A tryptophan on one helix of the HPt domain-containing protein from Sulfitobacter marks the site studied here, alongside a helical stretch that mixes aliphatic and acidic residues. The binder is a nanobody, numbered sequentially along its chain. All structures and changes in binding come from a computational assessment of predicted interfaces, and none is measured.

Target sequence: MKRFTYELPGMSEIRTRFIDLLAERRERIASHTVAAWDAKNPADIKTNLAAAQATLHQIAGTAGSLGFGPLGDTARACEIRIIKHLEENDTTSLTCPGDLIVELDDFVAQCRTVSLPN

Starting nanobody: DVQLVESGGGLVQPGGSLRLSCAYSGSTYGIIVVDWYRQAPGKERELVAGIMRLVNADADSTNYADSVKGRFTISRDSAKNTVYLQMNSLKPEDTAVYYCNAAQRRGGKAYDYWGQGTQVTVSS

The predicted pose of the binder on its target:
């Protein structure tokens, strides 16, 4: 009895492009995470968190359909966490909490793991 | 669990110095960010200084609120599981309860922990 594994034409190439884009996207998230934590004023915190959120949105929107469901779920959770943080805090009181930084850094590490050969 | 114990607070005259300590103990693997906050009577808790070492970073990074920059220095002694806040040129406006916060990466999640706080009073 033969097993048949179906894969749509071109899916391997599309997954490869996703992984290539993920390398840039994870570094963008990492850069914005550090910049938000280092920011001297709430407006810069907001700008950098929003940029990280936008990049997470791009990953969350495509990861699941390409077989990276857990990654996509984590990206969406991080995105929602940022959105909630920005909605709940007055611009003048906005901070960058340490646990949010840890969540974003953990997501970046997950992206690196997904990108490894094998 | 992680326990945080602040110490080193007290009464000091304007222009004086204090050194606060935040000792963390318990299951301390994965502590990435340690922050000092303060809360003055009738005011919201505000970030004072932080020290961070991300998973792939080669060294600690530090940040400071503008109101304390140049006067306060945060540092870490990893061997003692302790973060210090050196406070110089203290002003009456620095009067507050100072709290330590630690953010930990554990099992793919982030947790944070608070100490009980230490009182700093700057008065002539």
């Amino acid at each position: 009895m033969k097993r048949f594994t179906y894969e749509l034409p071109g899916m391997s190439e599309i997954r490869t492009r996703f992984i290539d884009l993920l390398a840039e996207r994870r570094e963008r998230i990492a850069s914005h995470t550090v910049a938000a934590w280092d920011a001297k004023n709430p407006a810069d915190i907001k700008t950098n968190l929003a940029a990280a959120q936008a990049t997470l949105h791009q990953i969350a929107g495509t990861a699941g359909s390409l077989g990276f469901g857990p990654l996509g779920d984590t990206a969406r959770a991080c995105e929602i966490r940022i959105i909630k943080h920005l909605e709940e805090n007055d611009t003048t009181s906005l901070t960058c909490p340490g646990d949010l930084i840890v969540e974003l850094d953990d997501f970046v590490a997950q992206c690196r793991t997904v990108s490894l050969p094998n | 669990d992680v326990q945080l114990v602040e110490s080193g607070g007290g009464l000091v005259q304007p222009g004086g110095s204090l050194r606060l300590s935040c000792a963390y103990s318990g299951s301390t693997y994965g502590i990435i960010v340690v922050d000092w906050y303060r809360q003055a009577p009738g005011k919201e808790r505000e970030l004072v200084a932080g020290i961070m070492r991300l998973v792939n970073a080669d060294a600690d990074s530090t940040n400071y609120a503008d109101s304390v920059k140049g006067r306060f220095t945060i540092s870490r002694d990893s061997a003692k599981n302790t973060v210090y806040l050196q406070m110089n040129s203290l002003k009456p406006e620095d009067t507050a309860v100072y709290y330590c916060n630690a953010a930990q990466r554990r099992g793919g999640k982030a947790y944070d922990y608070w100490g009980q706080g230490t009182q700093v009073t700057v008065s002539s």

At the outset, the binder's CDR2 and framework meet target W37, while CDR1 and CDR3 lie along the target helix bearing G98, D99, V102 and D106. Mutations always refer to the binder. Each design is compared with its parent, the best design up to that point.

R105N is predicted to bind worse than the starting nanobody. In the parent, this CDR3 arginine packs against target V102 and D106 and forms a salt bridge with the latter. Asparagine is shorter and neutral, so loss of the charge pair is a plausible cost in this setting, although the mutant cannot be placed reliably on the target.

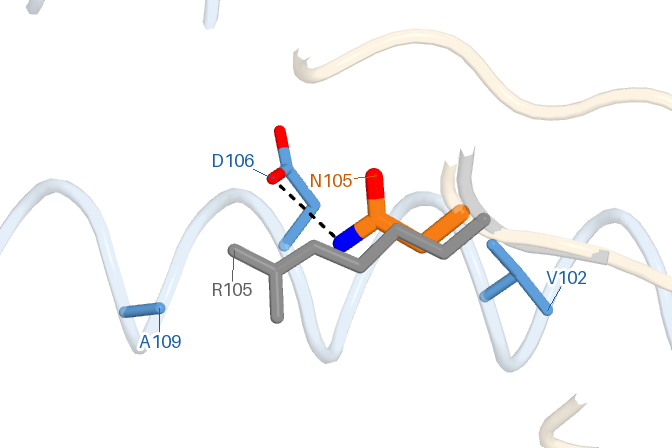
R105N beside target V102 and D106, with the old side chain in gray, the new one in orange and target residues in blue. The close-ups each come from a single predicted structure, whose polar contacts are dashed; the text goes by what most predictions agree on, which may be fewer bonds.

A103V is predicted to be highly damaging. The CDR3 alanine rests against target G98 and D99, where the missing side chain of glycine allows a close approach. A branched valine may be hard to accommodate in the starting arrangement, but no dependable model of the complex confirms this.

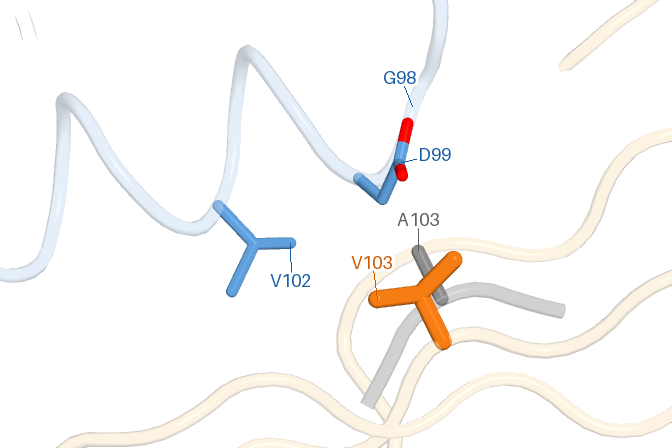
A103V with target G98, D99 and V102.

G108A underperforms by a wide margin in silico and leaves the binding mode uncertain. The parent's glycine, in CDR3, only grazes target D106, so its contacts do not explain the loss. The loop may need a backbone conformation that glycine adopts more easily than other residues.

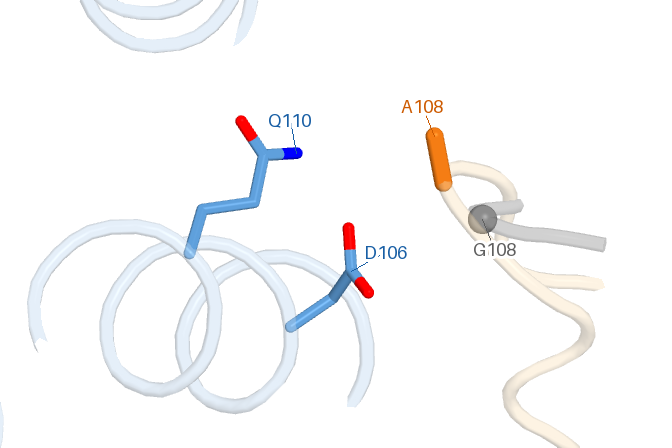
G108A with target D106 and Q110.

I51V+M52D+G108I is predicted to bind much worse, with no well-defined complex. In the parent's CDR2, I51 brushes target W37 and M52 packs against it. Aspartate brings a charge to that aromatic contact, and isoleucine replaces the glycine near target D106. Either could be costly, and their effects cannot be separated.

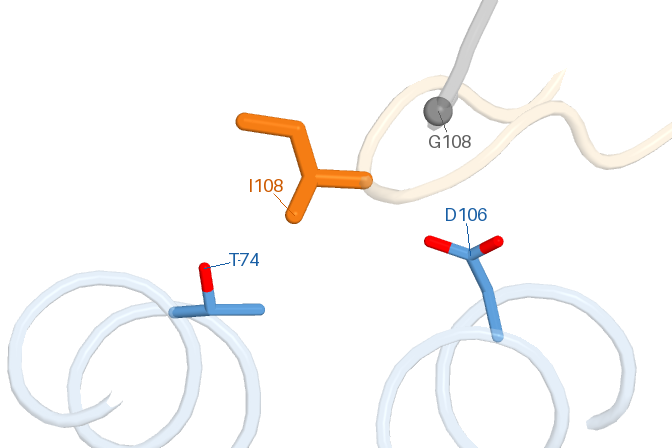
G108I laid onto the parent's pose, near target T74 and D106.

I51E+A103F+R105K underperforms its parent in silico. Lysine keeps the positive charge that pairs with target D106, but changes its reach and geometry. Phenylalanine adds a ring where alanine sits against target G98 and D99, and glutamate introduces a charge near target W37. The new contacts are unresolved, and no single mutation can be blamed.

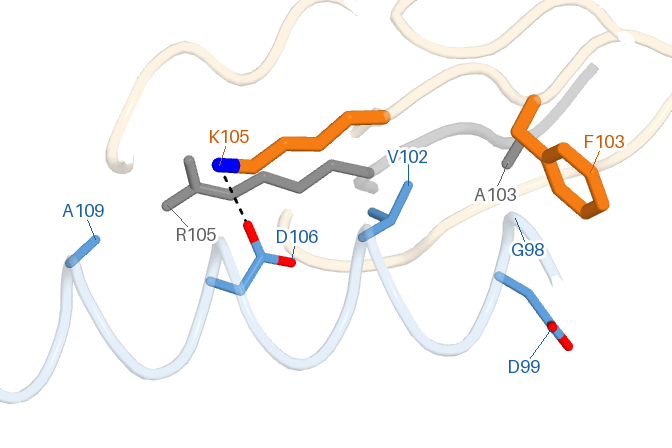
R105K and A103F with target G98, D99, V102 and D106.

For V33S+N56Y+G108D, the predicted binding is far worse. The parent's V33 touches target G98, and its N56 lies against target R112. Serine offers less nonpolar surface, tyrosine adds bulk, and aspartate could be repelled by target D106. These remain possibilities, since the orientation of the mutant is uncertain.

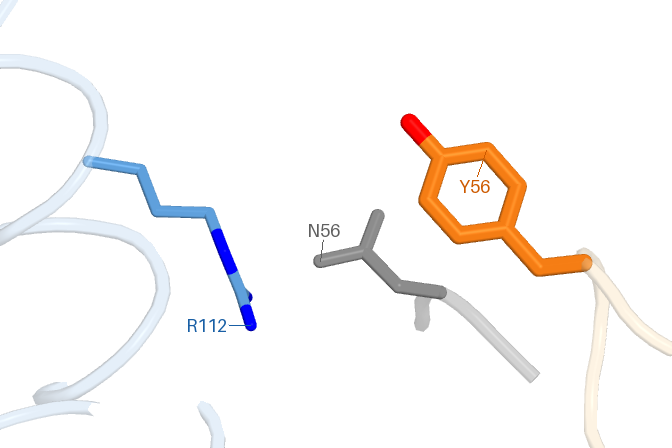
N56Y laid onto the parent's pose, beside target R112.

V33S+N56Q+A103Q is also predicted to be severely damaging and yields no trustworthy complex. Glutamine lengthens the amide that meets target R112, while the other mutations put polar groups where valine and alanine meet target G98. This design shares V33S with the previous one, but neither isolates its effect.

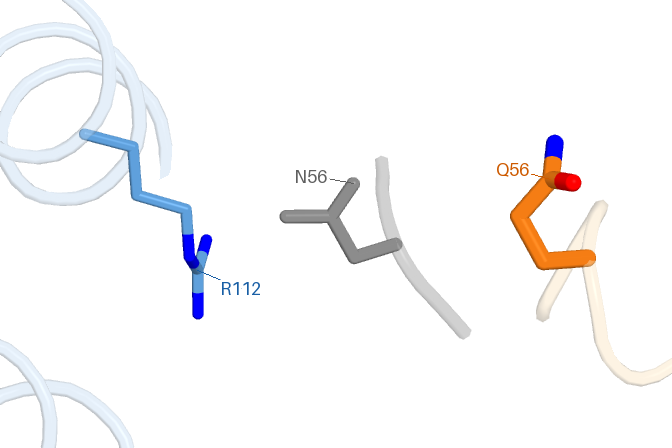
N56Q laid onto the parent's pose, beside target R112.

L54E is predicted to bind far worse. This CDR2 leucine packs against target D105, with the nonpolar target residues V34 and I101 nearby. Glutamate would trade a hydrophobic side chain for a negative charge next to an aspartate. That is a likely mismatch, though the mutant's own contacts cannot be established.

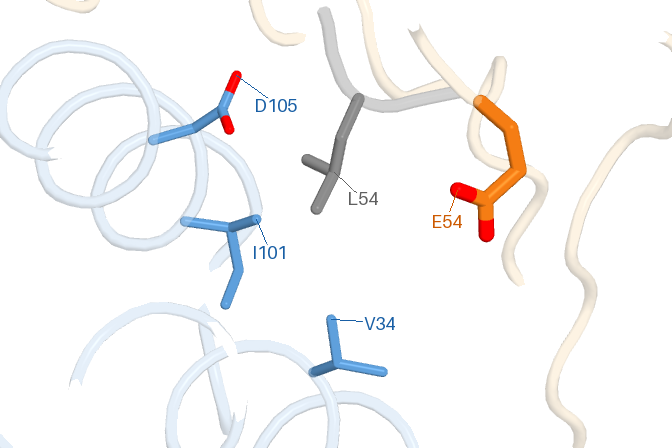
L54E laid onto the parent's pose, with target V34, I101 and D105.

V55A+R105G+D112Y underperforms heavily in silico, and its placement is unreliable. In the parent, V55 packs on target D105 and hydrogen bonds to it through the backbone. Tyrosine removes the like-charge pairing of binder D112 with target D99, but glycine gives up the salt bridge to target D106. The net loss says little about any one mutation.

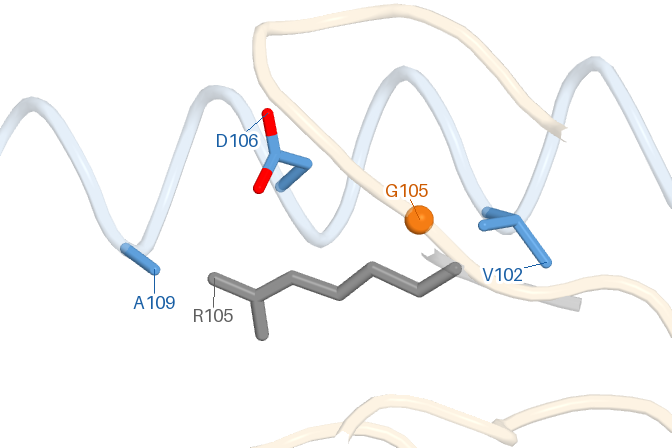
R105G with target V102, D106 and A109.

M52E is predicted to be damaging. Methionine lays a flexible, nonpolar side chain against target W37, whereas glutamate has a similar length but ends in a carboxylate that is costly to remove from water. Although the new complex is poorly defined, the result suggests that this position needs hydrophobic character.

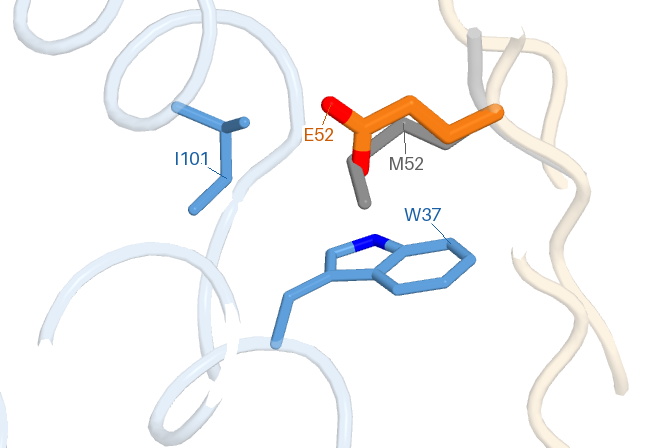
M52E laid onto the parent's pose, with target W37 and I101.

L54V is predicted to bind much worse and does not settle into a clear binding mode. Valine is still hydrophobic, but it is shorter than leucine and branches closer to the backbone. It may fail to fill the space that leucine occupies against target D105, so nonpolar character alone appears insufficient.

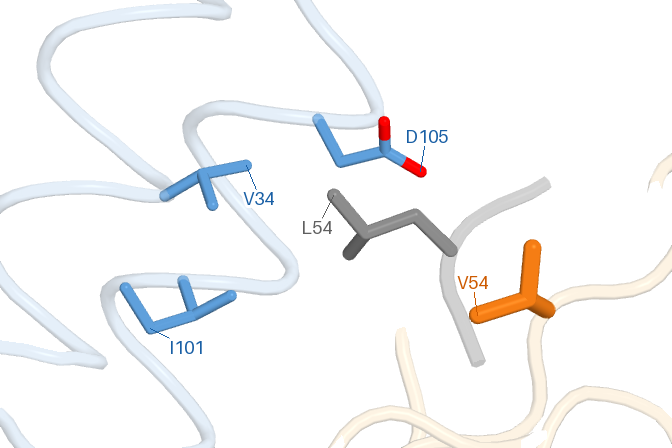
L54V laid onto the parent's pose, with target V34, I101 and D105.

L54Q likewise falls far short of the parent in silico, again without a reliable complex. Glutamine has the length to reach target D105 and carries no charge, so repulsion cannot account for all the losses at this position. Taken together, the substitutions suggest a need for both the shape and the hydrophobicity of leucine.

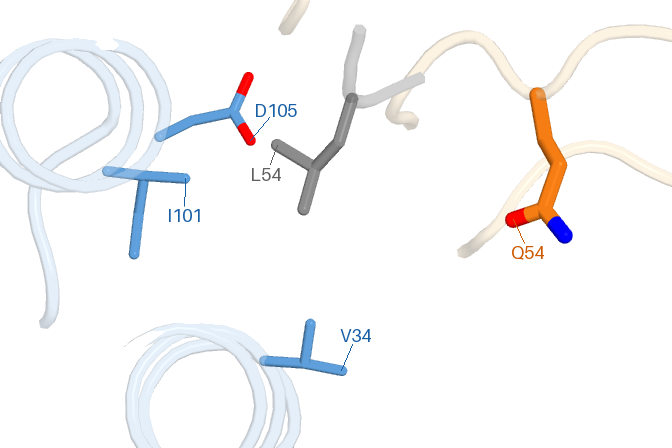
L54Q laid onto the parent's pose, with target V34, I101 and D105.

V55A outperforms the starting nanobody in silico and becomes the parent. Valine's packing and backbone hydrogen bond with target D105 disappear, and alanine makes no persistent contact. Binder R105, however, gains a salt bridge to target D105 while keeping the one to D106. The smaller residue may let the loops settle differently against the acidic helix. The earlier loss with V55A+R105G+D112Y therefore probably stems from the accompanying mutations.

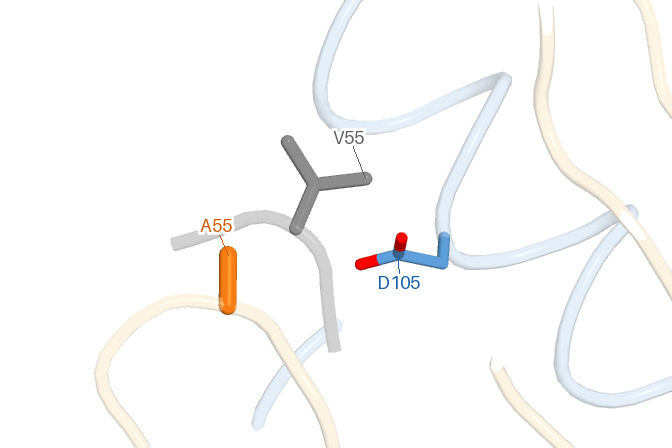
V55A beside target D105.

I32S+I51P+L54I is predicted to be strongly damaging, and its contacts cannot be assigned. Serine removes the CDR1 isoleucine that meets target V102, proline constrains the CDR2 backbone near target W37, and isoleucine moves the branch point at position 54. The result fits a preference for leucine there but does not test it separately.

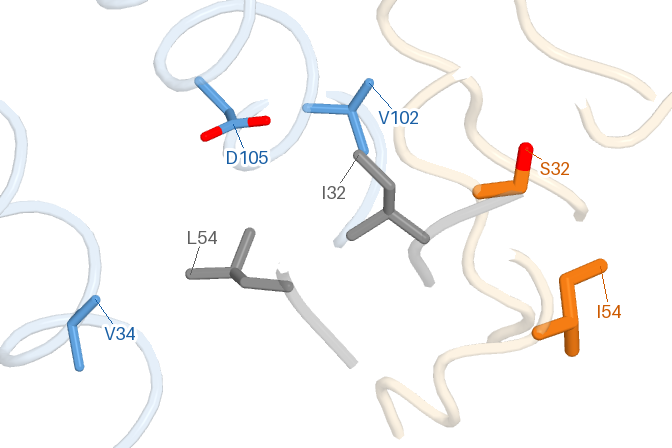
L54I and I32S laid onto the parent's pose, with target V34, V102 and D105.

N56D+A103V+R105N is predicted to bind better than the V55A parent and is carried forward. Binder N56 has no lasting contact in that parent, whereas D56 forms a salt bridge with target R26 and packs against target R26 and V108. At position 103, alanine's packing on target D99 and V102 gives way to light contact between valine and target G98 and V102. Binder N105 gives up the arginine's salt bridges, but stays against target V102 and hydrogen bonds to target D105.

The surrounding interface also shifts. Binder I32 gains target I101 and D105, and binder M52 gains target V34. Contacts of binder V33 with target G98 and of binder A110 with target E103 are lost, as is the unfavorable proximity of binder D112 to target D99. A103V and R105N are each predicted to be damaging alone in the starting nanobody, so their effects appear to depend on context. The new charge pair may contribute to the gain, but N56D is not tested alone.

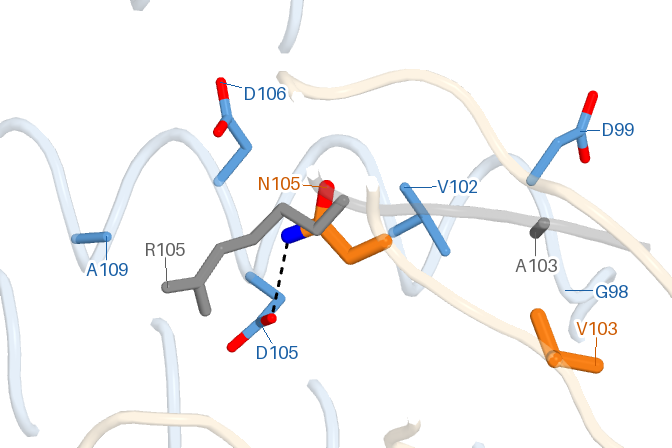
R105N and A103V with target G98, D99, V102, D105 and D106.

M52L is predicted to be advantageous and joins the parent. Methionine packs against target V34, W37 and I101, and leucine keeps V34 and W37 while losing I101. The contacts alone do not explain the gain. Leucine is less flexible and may fit the surface beside the tryptophan more snugly.

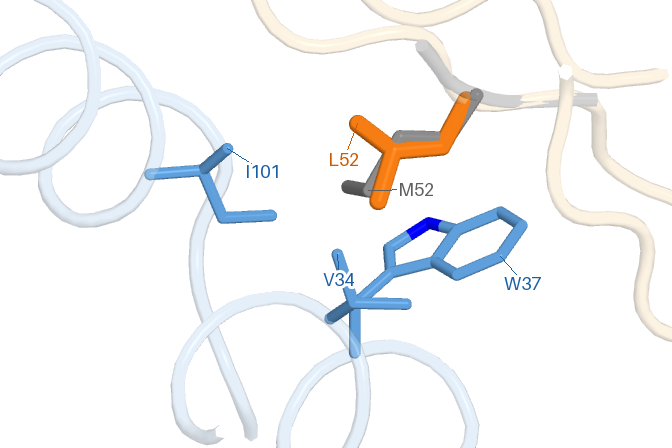
M52L with target V34, W37 and I101.

L52V is predicted to bind far worse. Valine still touches target V34 but no longer reaches W37. Framework residue N63 also loses its packing on target W37 and its hydrogen bond to that residue's backbone, and binder I32 loses target V102. A new hydrogen bond from binder N105 to target D106 and new packing of binder A110 on target G98 do not compensate. Position 52 thus seems to need enough nonpolar reach to engage the tryptophan.

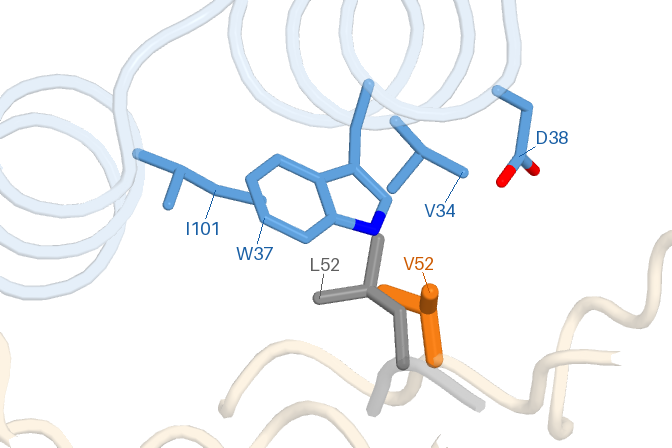
L52V with target V34, W37, D38 and I101.

A110V underperforms markedly in silico. The parent's CDR3 alanine lies against target D99 and V102, and the extra methyl groups of valine may crowd this close contact. With no credible model of the mutant complex, that explanation is tentative.

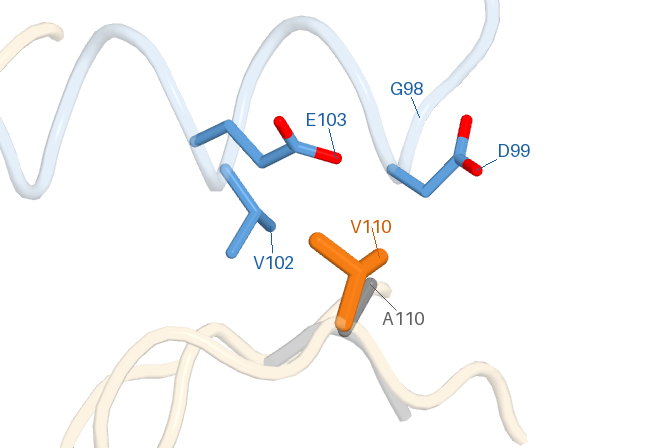
A110V laid onto the parent's pose, with target G98, D99, V102 and E103.

The best design overall is M52L+V55A+N56D+A103V+R105N. It is predicted to bind far better than the starting nanobody, and its interface is modelled with confidence.

Final nanobody: DVQLVESGGGLVQPGGSLRLSCAYSGSTYGIIVVDWYRQAPGKERELVAGILRLADADADSTNYADSVKGRFTISRDSAKNTVYLQMNSLKPEDTAVYYCNAVQNRGGKAYDYWGQGTQVTVSS

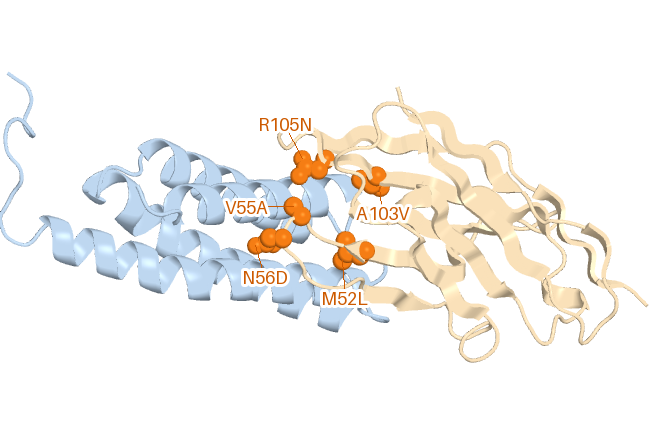
The whole final complex, with the target in pale blue, the binder in pale orange and side chains that differ from the start as orange spheres.

Against this target, the predictions favor well-fitted hydrophobic side chains in CDR2. Leucine at binder position 52 covers target V34 and W37, supported by framework N63 against the tryptophan and a backbone hydrogen bond from binder Y64 to target K40. Leucine at position 54 packs on target A30, T33, V34 and D105. Alanine is preferred to valine at position 55, and in the final model its backbone hydrogen bonds to target D105. Binder D56 rests on target V108, although its salt bridge to target R26 is not evident in that model.

Along the acidic helix, the favored design combines nonpolar packing with hydrogen bonds. Binder I32 covers target I101, V102 and D105, and the small binder A110 fits against target D99 and V102. Glycine at position 108 makes a backbone hydrogen bond to target D106. Binder V103, on target G98, and binder N105, bonded to target D105, are supported only together and in the company of A55 and D56. In the starting context, alanine and arginine are preferred at those positions. The predictions argue against acidic or short side chains at position 52, replacement of leucine 54 or glycine 108, and added bulk at position 110.